# Fitting an antibody to a heme-degrading monooxygenase

Our target was a heme-degrading monooxygenase from Halalkalibacterium halodurans. The site combined hydrophobic side chains from helices and strands with a long loop rich in charged residues.

Here is the target: MVIVTNTSKITKGNGEKLIERFNKVGKVEFMEGFLGLEVLLTENTKDFDEVTVVTRWNTKDDFKNWTKSSAFRDAHSKREVPEYILENKISFYEVKVVRGPLTAAEAGNDSQAQAQ

And here is the starting antibody Fv: VH: QVQLVESGGGVVRPGRSLRLSCAASGFTFSNYNMNWVRQAPGKGLEWVAYIKSDGSNKYYRDSVKGRFTISRDDSKNTLYLQMNSLRTEDTAVYYCARAYNEDDDSKKNNNAMDVWGLGTTVTVSS VL: DIVMTQSPLSLSVTPGEPASISCRSSQSSFFPLYPPSADWYLQKPGHSPQLLIYLTWYRFSGVPDRFSGSGSGTEYTLKISRVEAEDVGVYYCMQIYLRSITFGQGTKLEIK

Predicted complex (target, then binder):
């Protein structure tokens, strides 16, 4: 599983303008290997707003297939970058460890969560 | 027909100023974002400055920021570039270029440069 | 600012043969804000540049269908399926990243 983040530095007070663009289901939800999308607002920034869009994928190739798709191309054609976006950074993460919630009953079965 | 005609180029010494003009015709000038792009002799294309259709936002390459000012007069269908504190590195042909938009709609701009002028030559030498 | 690196910088092609020009950007601004894209321009000898391809894929009005664009992320390609004599000139890729516009160095196409 891979996580792709797109972090934008935004003119102060304008972070909600970017967030609002993600309130609707897009074509990405139908892509093979897509696992989810979250939009994050960074707390306690002083001179700017910061918004991170997080996408989750089965593989890095599934993400690359999205960026090459007609759905991606059609969703983004003929658009200017909004003037409130000051900086943008994309980061890629390979997920190495996943730990989910458990009940006492689930932890007590033959599965052994006794490690940390 | 859609046309852009630059003027105001010349030969000047370093530290002097020039003002370039670009006369637009054949389209609704006020609906279009506009650019200046330059080309030094024997060199490639280099973006210089951009101005939004409503004049609200102006952007510059770092090497000209603080020295050059892009402006527009929509009543005269004219784009301007005021070039102050000229350097020998500013020697180039300067092109006026129109940003493409769908249906003459300033809200559908994708900033590709679909119409170019013939250019005006600026030479900065001592 | 981003850097756009073209390859090759010079290309000599027999008429009727295909040509391919690559462009790589130093940064990518992917999903979900704005797809990275590249535009392609041709400057014929003694002429102003002309738009060929915009937003990576789309041929500008009047551009022959032997020109095609592709790419994603940091990698973009202009292809000419069969080079003609009128295709001689310098090809530039261009990318807009935030409020900065950057051209590649140019690729000179010549006929053998």
């Amino acid at each position: 599983m891979v996580i792709v983040t797109n972090t934008s530095k935004i003119t102060k007070g304008n972070g909600e303008k970017l967030i609002e663009r993600f309130n609707k289901v897009g074509k990405v939800e139908f892509m093979e290997g897509f696992l989810g999308l979250e939009v994050l607002l960074t707390e306690n920034t002083k001179d700017f707003d910061e918004v991170t869009v997080v996408t989750r994928w089965n593989t890095k190739d599934d993400f690359k297939n999205w960026t090459k798709s007609s759905a991606f191309r059609d969703a983004h054609s003929k658009r200017e970058v909004p003037e409130y976006i000051l900086e943008n950074k994309i980061s890629f993460y390979e997920v190495k460890v996943v730990r989910g919630p458990l009940t006492a009953a689930e932890a007590g079965n033959d599965s052994q969560a006794q490690a940390q | 027909q859609v046309q852009l005609v630059e003027s105001g180029g010349g030969v000047v010494r370093p530290g002097r100023s020039l003002r370039l003009s670009c006369a637009a015709s054949g389209f609704t000038f006020s609906n279009y974002n506009m650019n200046w792009v330059r080309q030094a002799p024997g060199k490639g294309l280099e973006w210089v400055a951009y101005i939004k259709s409503d004049g609200s936002n102006k952007y510059y390459r770092d090497s000209v920021k603080g020295r050059f000012t892009i402006s527009r007069d929509d009543s005269k269908n004219t784009l301007y570039l005021q070039m102050n504190s000229l350097r020998t590195e500013d020697t180039a042909v300067y092109y006026c270029a129109r940003a493409y938009n769908e249906d003459d709609d300033s809200k559908k701009n994708n900033n590709a440069m679909d119409v170019w002028g013939l250019g005006t030559t600026v030479t900065v030498s001592s | 600012d981003i850097v756009m690196t073209q390859s090759p910088l010079s290309l000599s092609v027999t008429p009727g043969e295909p040509a391919s020009i690559s462009c790589r950007s130093s940064q990518s601004s992917f999903f979900p804000l704005y797809p990275p894209s590249a535009d392609w321009y041709l400057q014929k000898p003694g002429h102003s540049p002309q738009l060929l391809i915009y937003l990576t894929w789309y041929r500008f009005s009047g551009v022959p269908d032997r020109f095609s664009g592709s790419g994603s992320g940091t990698e973009y390609t202009l292809k000419i399926s069969r080079v003609e004599a009128e295709d001689v000139g310098v090809y530039y890729c261009m990318q807009i990243y935030l409020r900065s516009i950057t051209f590649g160095q140019g690729t000179k196409l010549e006929i053998k």

Every structure and every change in binding I describe was predicted by computer, and none was measured. Numbering runs sequentially along each chain, without an antibody scheme. Binder residues are marked heavy-chain or light-chain, and the rest belong to the target. Each mutant was made from the best design so far, which I'll call the working design.

## The light-chain loops and their neighbours

The first mutant changed light-chain Phe31 to Thr, Leu33 to Phe and Tyr34 to Ser, all in CDR-L1. The starting antibody had no reliable placement, so there were no old contacts to read. Predicted binding went up, and this became the working design. Light-chain Phe33 nestled among the target's Leu18, Arg21, Pro82 and Ile85, while light-chain Thr31 met Asn88 and light-chain Ser34 met Arg79. Perhaps shedding two rings and adding one elsewhere let the loop fit.

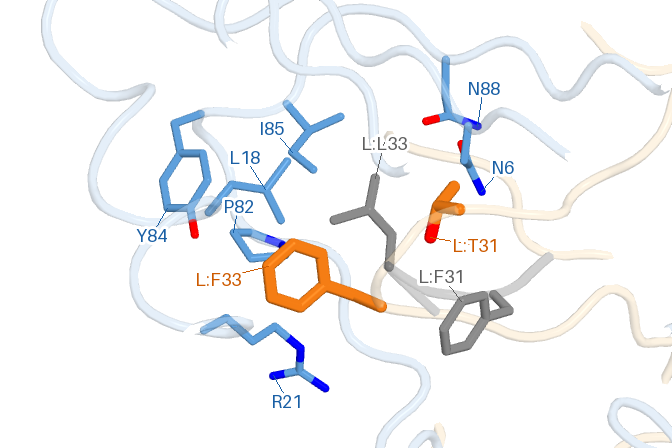
Light-chain Leu33 to Phe and Phe31 to Thr near target Leu18, Arg21, Ile85 and Asn88, with old side chains gray, new ones orange and target residues blue. The close-ups each come from a single predicted structure, whose polar contacts are dashed; only those that persist from model to model count as bonds in the text.

Next came heavy-chain Ala112 to Tyr with light-chain Phe33 to Pro and Arg99 to Met. The alanine had grazed Arg79, the phenylalanine had sat against Leu18 and its neighbours, and the arginine, in CDR-L3, had hydrogen-bonded to the backbone of Glu83 and Ile85. With these edits, the binder was predicted to hold the target far less firmly. It lost its defined position, plausibly because a packing ring and a hydrogen-bond donor went together.

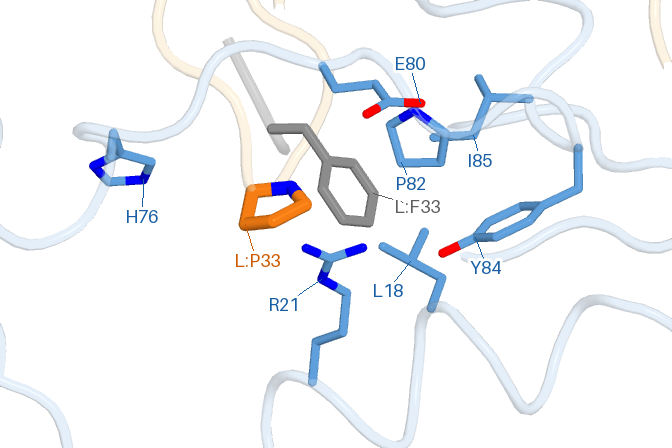
Light-chain Phe33 to Pro, with target Leu18, Arg21, Pro82 and Ile85.

Another mutant paired heavy-chain Tyr59 to Lys with light-chain Tyr58 to Asp, each in its chain's second CDR. The first tyrosine had brushed Glu83, and the second had rested on Arg73 and hydrogen-bonded to it. The modelled complex was about as tight as the working design's, so the edits were dropped. The lysine found no steady partner, but the aspartate formed a salt bridge with Arg73, perhaps an even trade.

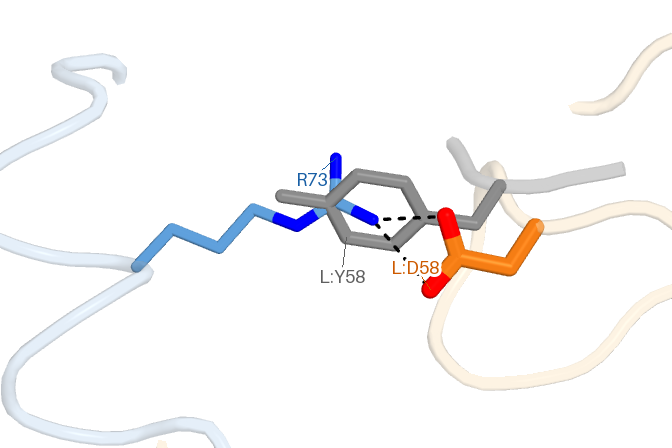
Light-chain Tyr58 to Asp, with target Arg73.

Heavy-chain Asn57 to Arg came with light-chain Pro32 to Ile. The asparagine had hydrogen-bonded to Glu83, and the proline had touched Asn6, Leu18 and Phe22. Computed binding stayed flat, and neither edit was kept. The arginine bridged to Glu80 and Glu83, and the isoleucine added Val53 to the proline's partners. Losses elsewhere, including the hydrogen bond from heavy-chain Tyr50 to Glu80, may have offset those gains.

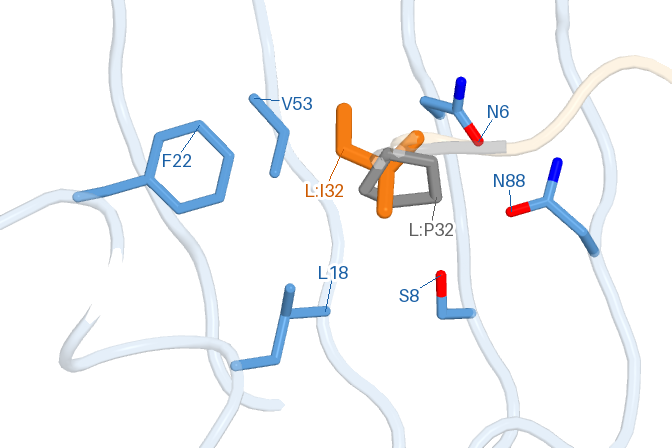
Light-chain Pro32 to Ile, with target Asn6, Leu18, Phe22 and Val53.

Light-chain Asp39 to Gln and Arg99 to Met replaced, respectively, a salt-bridge partner of Arg79 and the donor to the backbone of Glu83 and Ile85. This binder was expected to grip less firmly. It could no longer be placed with confidence, which suggested that at least one of those polar links mattered.

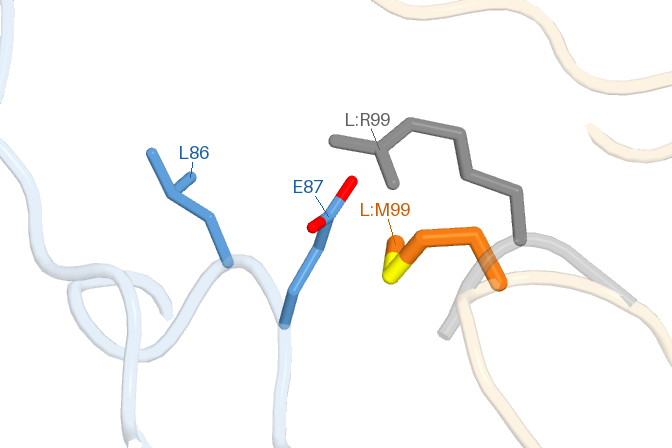
Light-chain Arg99 to Met near target Leu86 and Glu87, with the old binder laid onto the new pose.

## The hydrophobic patch

Within CDR-L1, the next mutant took light-chain Phe30 to Tyr and Pro35 to Tyr. The phenylalanine had lain among Asn6, Phe63, Thr67, Phe72 and Ile90, and the proline against Phe72 and His76. The predicted complex was looser than the working design's. Light-chain Tyr30 no longer reached Asn6 or Thr67, while light-chain Tyr35 added Arg73. The extra bulk may have shifted the loop.

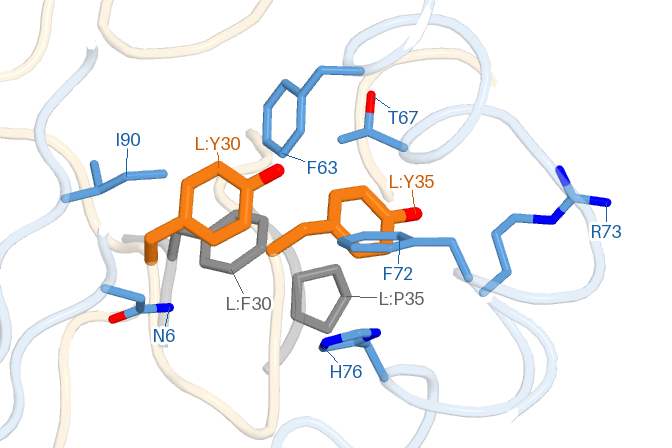
Light-chain Phe30 to Tyr and Pro35 to Tyr, with target Phe63, Phe72, His76 and Ile90.

Light-chain Phe33 to Trp and Pro35 to Asn altered the ring beside Leu18 and Ile85 and the proline on Phe72 and His76. Predicted binding fell, and no dependable arrangement emerged. Tryptophan may have been too large, or asparagine too polar and flexible to stand in for proline.

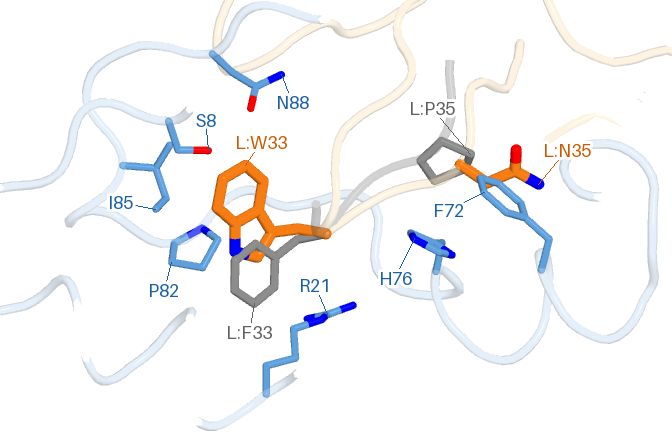
Light-chain Phe33 to Trp and Pro35 to Asn, with target Arg21, Phe72, His76 and Ile85.

Then heavy-chain Asp104 to Gly, at a CDR-H3 position with no lasting contact, joined light-chain Phe30 to Met, in the cluster around Phe63. The modelled binder held on about as firmly, and the working design stood. Methionine kept Phe63, Thr67 and Ile90, along with the backbone hydrogen bond to Asn88. A flexible hydrophobic side chain apparently did much of the ring's job.

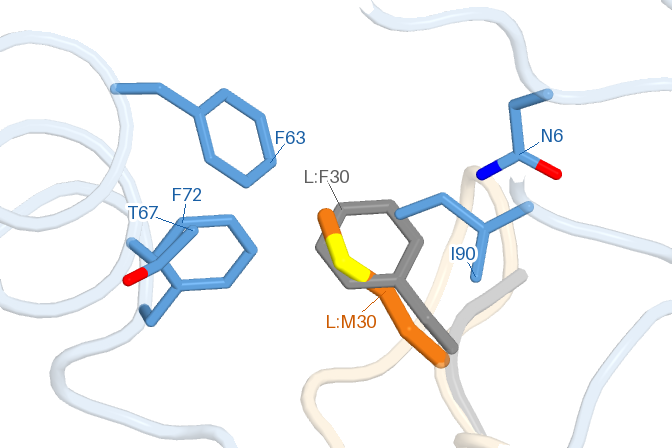
Light-chain Phe30 to Met, with target Phe63, Thr67, Phe72 and Ile90.

Heavy-chain Asn57 to Arg and light-chain Pro32 to Ile returned, now with light-chain Thr31 to Asn. The old residues had touched Glu83, the Leu18 patch and Asn88, respectively. This complex was computed to be less tight, and its geometry became uncertain. Because the first two edits had been neutral together, the threonine edit was implicated, at least in their company. Its small, branched side chain may have helped shape the loop.

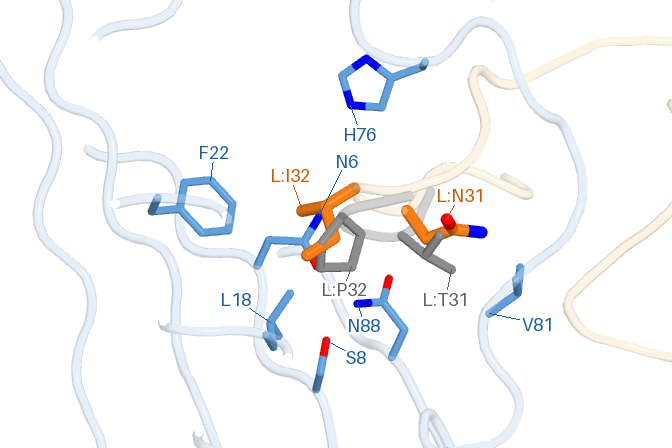
Light-chain Pro32 to Ile and Thr31 to Asn, with target Asn6, Leu18, Phe22 and Asn88.

## The charged rim and the loop backbone

Heavy-chain Tyr59 to Asn and light-chain Tyr58 to Glu revisited the tyrosines beside Glu83 and Arg73. Predicted binding was level, and the edits were left behind. Neither new side chain made a steady contact, so the tyrosines seemed dispensable, although new CDR-H3 packing on Arg79 and Glu80 may have compensated.

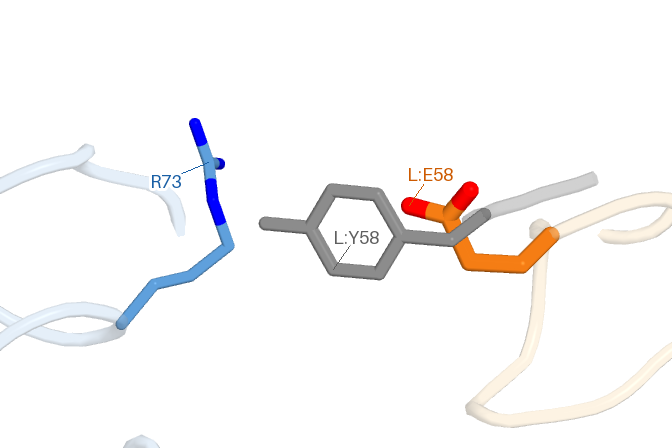
Light-chain Tyr58 to Glu, with target Arg73.

The next mutant combined heavy-chain Lys107 to Asp and Asn111 to Gly with light-chain Ile96 to Val. The lysine had skimmed Lys78, the asparagine had skimmed Arg79 and Glu80, and the isoleucine had leaned on Arg79. The binder's expected hold was much the same, and nothing was carried forward. Valine still met Arg79, glycine grazed it, and aspartate paired with Lys78. But heavy-chain Lys52 lost its salt bridge to Glu80, possibly cancelling the gain.

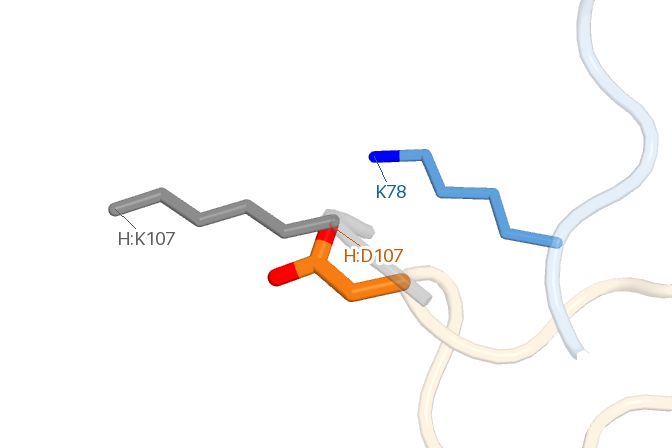
Heavy-chain Lys107 to Asp, with target Lys78.

Now consider light-chain Phe30 to Tyr, Leu98 to Val and Arg99 to His. These positions had contacted the Phe63 cluster, Val81, and the backbone of Glu83 and Ile85. The modelled complex was about as tight as the working design's and did not displace it. Tyrosine kept Asn6, Phe72 and Ile90, and valine met Ile85 and Glu87. Histidine hydrogen-bonded to the backbone of Pro82 and Ile85, probably preserving the arginine's role.

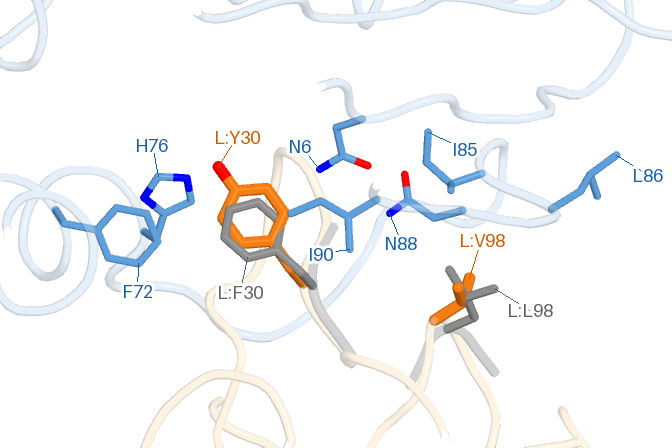
Light-chain Phe30 to Tyr and Leu98 to Val, with target Asn6, Phe72, Ile85 and Ile90.

Heavy-chain Asn110 to Asp came with light-chain Thr31 to Phe, which restored the starting residue there. The asparagine's backbone had hydrogen-bonded to Arg79, and the threonine had touched Asn88. Computed binding dropped, leaving no trustworthy pose. That fitted a preference for threonine at light-chain position 31, though the new negative charge could also have contributed.

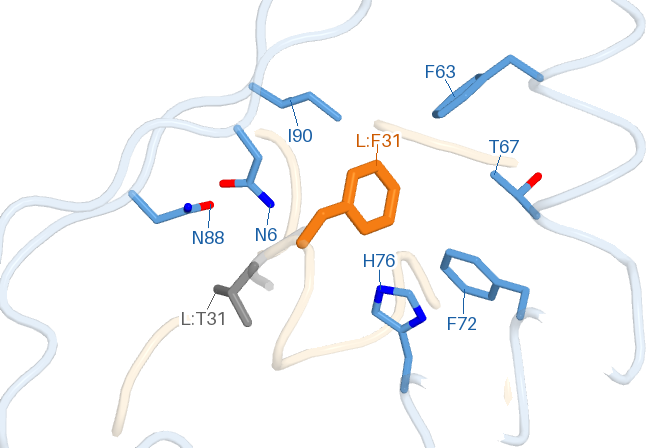
Light-chain Thr31 to Phe, with target Asn6, Phe72, Asn88 and Ile90.

Heavy-chain Asn57 to Tyr and light-chain Arg99 to Phe put rings where side chains had hydrogen-bonded to Glu83 and, in the arginine's case, Ile85. The binder was predicted to hold far less firmly, with no clear placement. Phenylalanine's side chain cannot donate a hydrogen bond to the target's backbone, which offered one explanation, and crowding by either ring offered another.

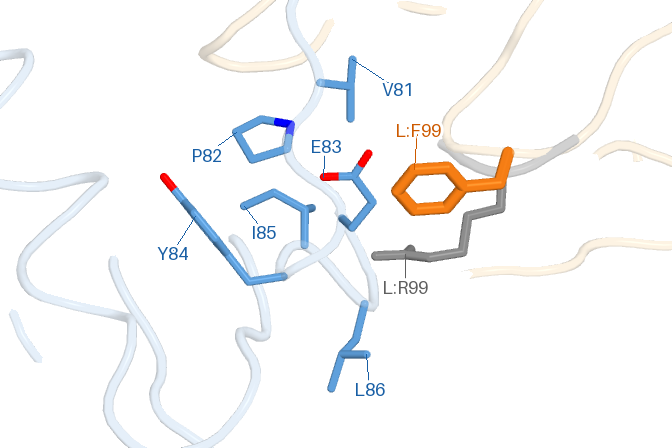
Light-chain Arg99 to Phe, with target Val81, Pro82, Glu83 and Ile85.

Heavy-chain Lys107 to Asp then joined light-chain Phe30 to Met and Arg99 to Asn, at positions facing Lys78, the Phe63 cluster and the loop backbone. The complex was computed to be about as tight, so the working design stayed. Aspartate again bridged to Lys78, and methionine lay against Phe63, Phe72 and Ile90. Asparagine hydrogen-bonded to the backbone of Val81, suggesting that a neutral donor could serve there.

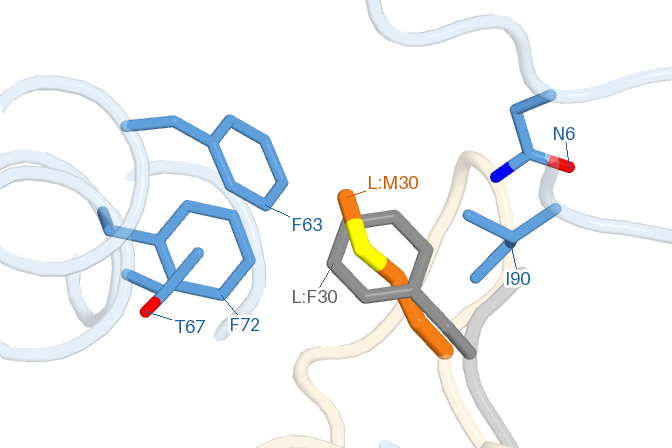
Light-chain Phe30 to Met, with target Phe63, Phe72 and Ile90.

## Around the target's Arg73 and Arg79

Heavy-chain Asn111 to Arg accompanied light-chain Phe33 to Ile and Ser34 to Asn. The old asparagine had brushed Arg79 and Glu80, the ring had covered the Leu18 patch, and the serine had touched Arg79. The predicted grip was essentially unchanged, and the edits were not kept. Isoleucine retained Leu18, Arg21 and Pro82 but lost Ile85. Light-chain Asn34 hydrogen-bonded to the backbone of Lys78 and Arg79, perhaps making up the difference.

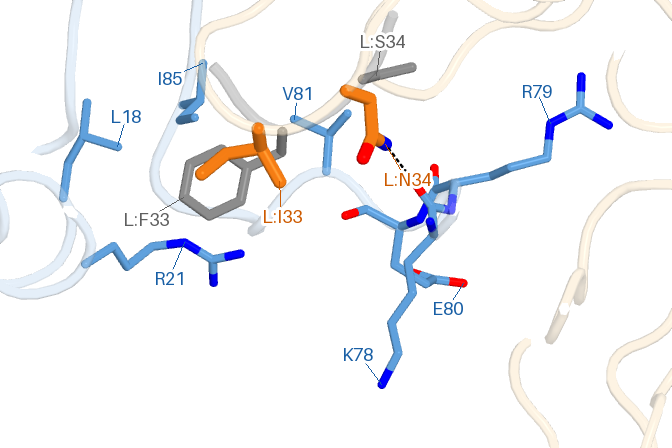
Light-chain Phe33 to Ile and Ser34 to Asn, with target Leu18, Arg21, Lys78 and Arg79.

Next were light-chain Trp57 to Asp and Arg99 to Asn. The tryptophan, in CDR-L2, had lacked a steady partner, while the arginine had held the backbone of Glu83 and Ile85. The modelled complex was tighter, and this became the working design. Aspartate formed a salt bridge with Arg73, and asparagine again found the backbone of Val81. The pair plausibly added a complementary charge while keeping hold of the loop, though neither edit was tested alone.

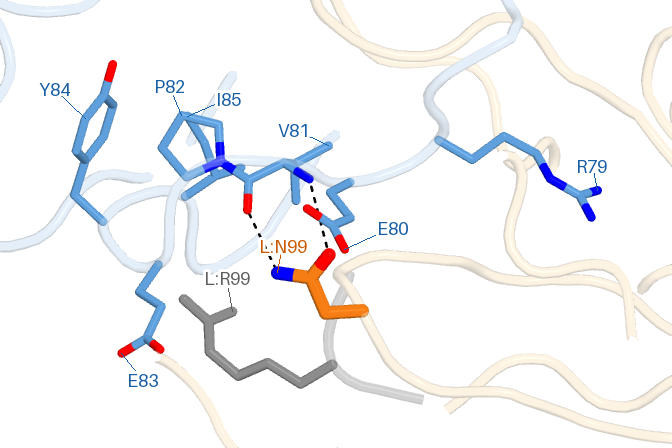
Light-chain Arg99 to Asn, with target Arg79, Val81, Glu83 and Ile85.

On that background came heavy-chain Asn33 to Ser and Asn111 to Gly. The first, in CDR-H1, had hydrogen-bonded to Glu80, and the second had lightly touched Arg79 and Glu80. Predicted binding rose, and both edits entered the working design. Serine made no steady contact and glycine only grazed Arg79, but heavy-chain Tyr50 now lay against Arg79 and Glu80 and regained its hydrogen bond to Glu80. The smaller residues may have made room for the target's loop to settle.

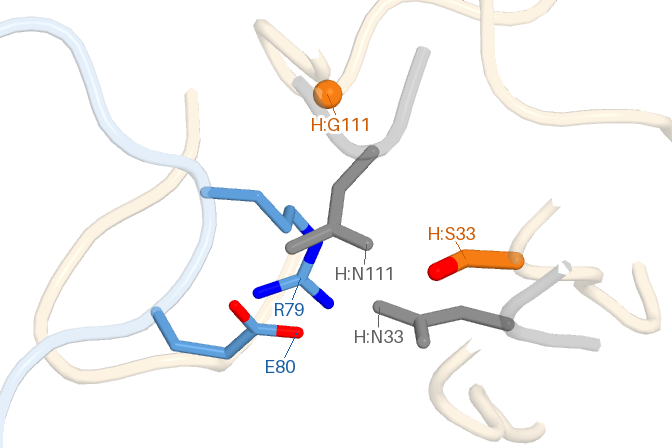
Heavy-chain Asn111 to Gly and Asn33 to Ser, with target Arg79 and Glu80.

Light-chain Ile96 to Trp and Asn99 to Phe both lay in CDR-L3. The isoleucine had rested on Arg79, and the asparagine had hydrogen-bonded with Arg79 and Val81. With these edits, the binder was expected to hold less firmly. Tryptophan touched Arg79 and Glu80, while phenylalanine touched Val81 but made neither hydrogen bond. Heavy-chain Lys52 also came close to Lys78, so lost bonds and charge repulsion may both have counted.

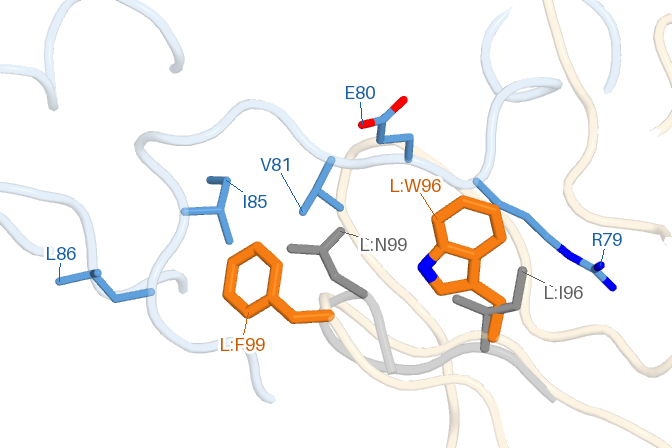
Light-chain Asn99 to Phe and Ile96 to Trp near target Arg79, Glu80 and Val81, with the old binder laid onto the new pose.

## The whole interface

The best design carried light-chain Phe31 to Thr, Leu33 to Phe, Tyr34 to Ser, Trp57 to Asp and Arg99 to Asn, plus heavy-chain Asn33 to Ser and Asn111 to Gly. Its predicted binding was far better than the starting antibody's, and its interface was modelled with moderate confidence.

Here is its sequence: VH: QVQLVESGGGVVRPGRSLRLSCAASGFTFSNYSMNWVRQAPGKGLEWVAYIKSDGSNKYYRDSVKGRFTISRDDSKNTLYLQMNSLRTEDTAVYYCARAYNEDDDSKKNNGAMDVWGLGTTVTVSS VL: DIVMTQSPLSLSVTPGEPASISCRSSQSSFTPFSPPSADWYLQKPGHSPQLLIYLTDYRFSGVPDRFSGSGSGTEYTLKISRVEAEDVGVYYCMQIYLNSITFGQGTKLEIK

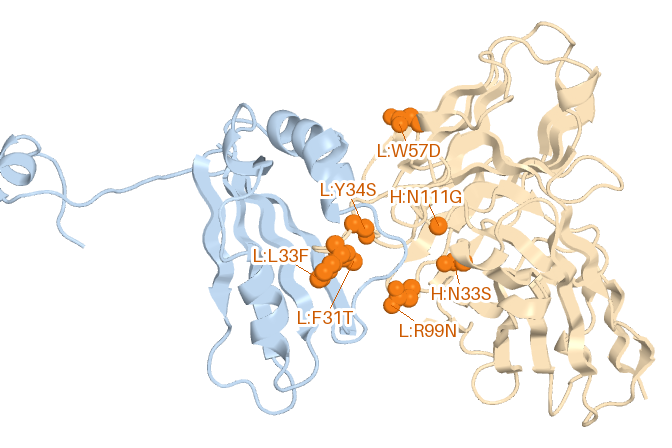
The whole final complex, with the target pale blue, the binder pale orange and side chains that differ from the start as orange spheres.

So what did this target want? The predictions favored a hydrophobic CDR-L1, with light-chain Phe30 against Phe63, Phe72 and Ile90, light-chain Phe33 against Leu18 and Ile85, and compact light-chain Thr31 and Pro35 alongside. In combination with other edits, light-chain position 30 tolerated Met or Tyr, and light-chain position 33 tolerated Ile.

Along the target's loop, they favored a hydrogen-bond donor at light-chain position 99, whether Asn, Arg or His, and small residues at heavy-chain positions 33 and 111, with heavy-chain Tyr50 meeting Arg79 and Glu80. An acid at light-chain position 57 appeared to suit Arg73, although mutants with new salt bridges often only broke even.

The predictions argued against Met or Phe at light-chain position 99, Asn or Phe at light-chain 31, Pro or Trp at light-chain 33, and Tyr or Asn at light-chain 35. Those edits always came with others, so take them as patterns to avoid without assuming that each one caused a loss.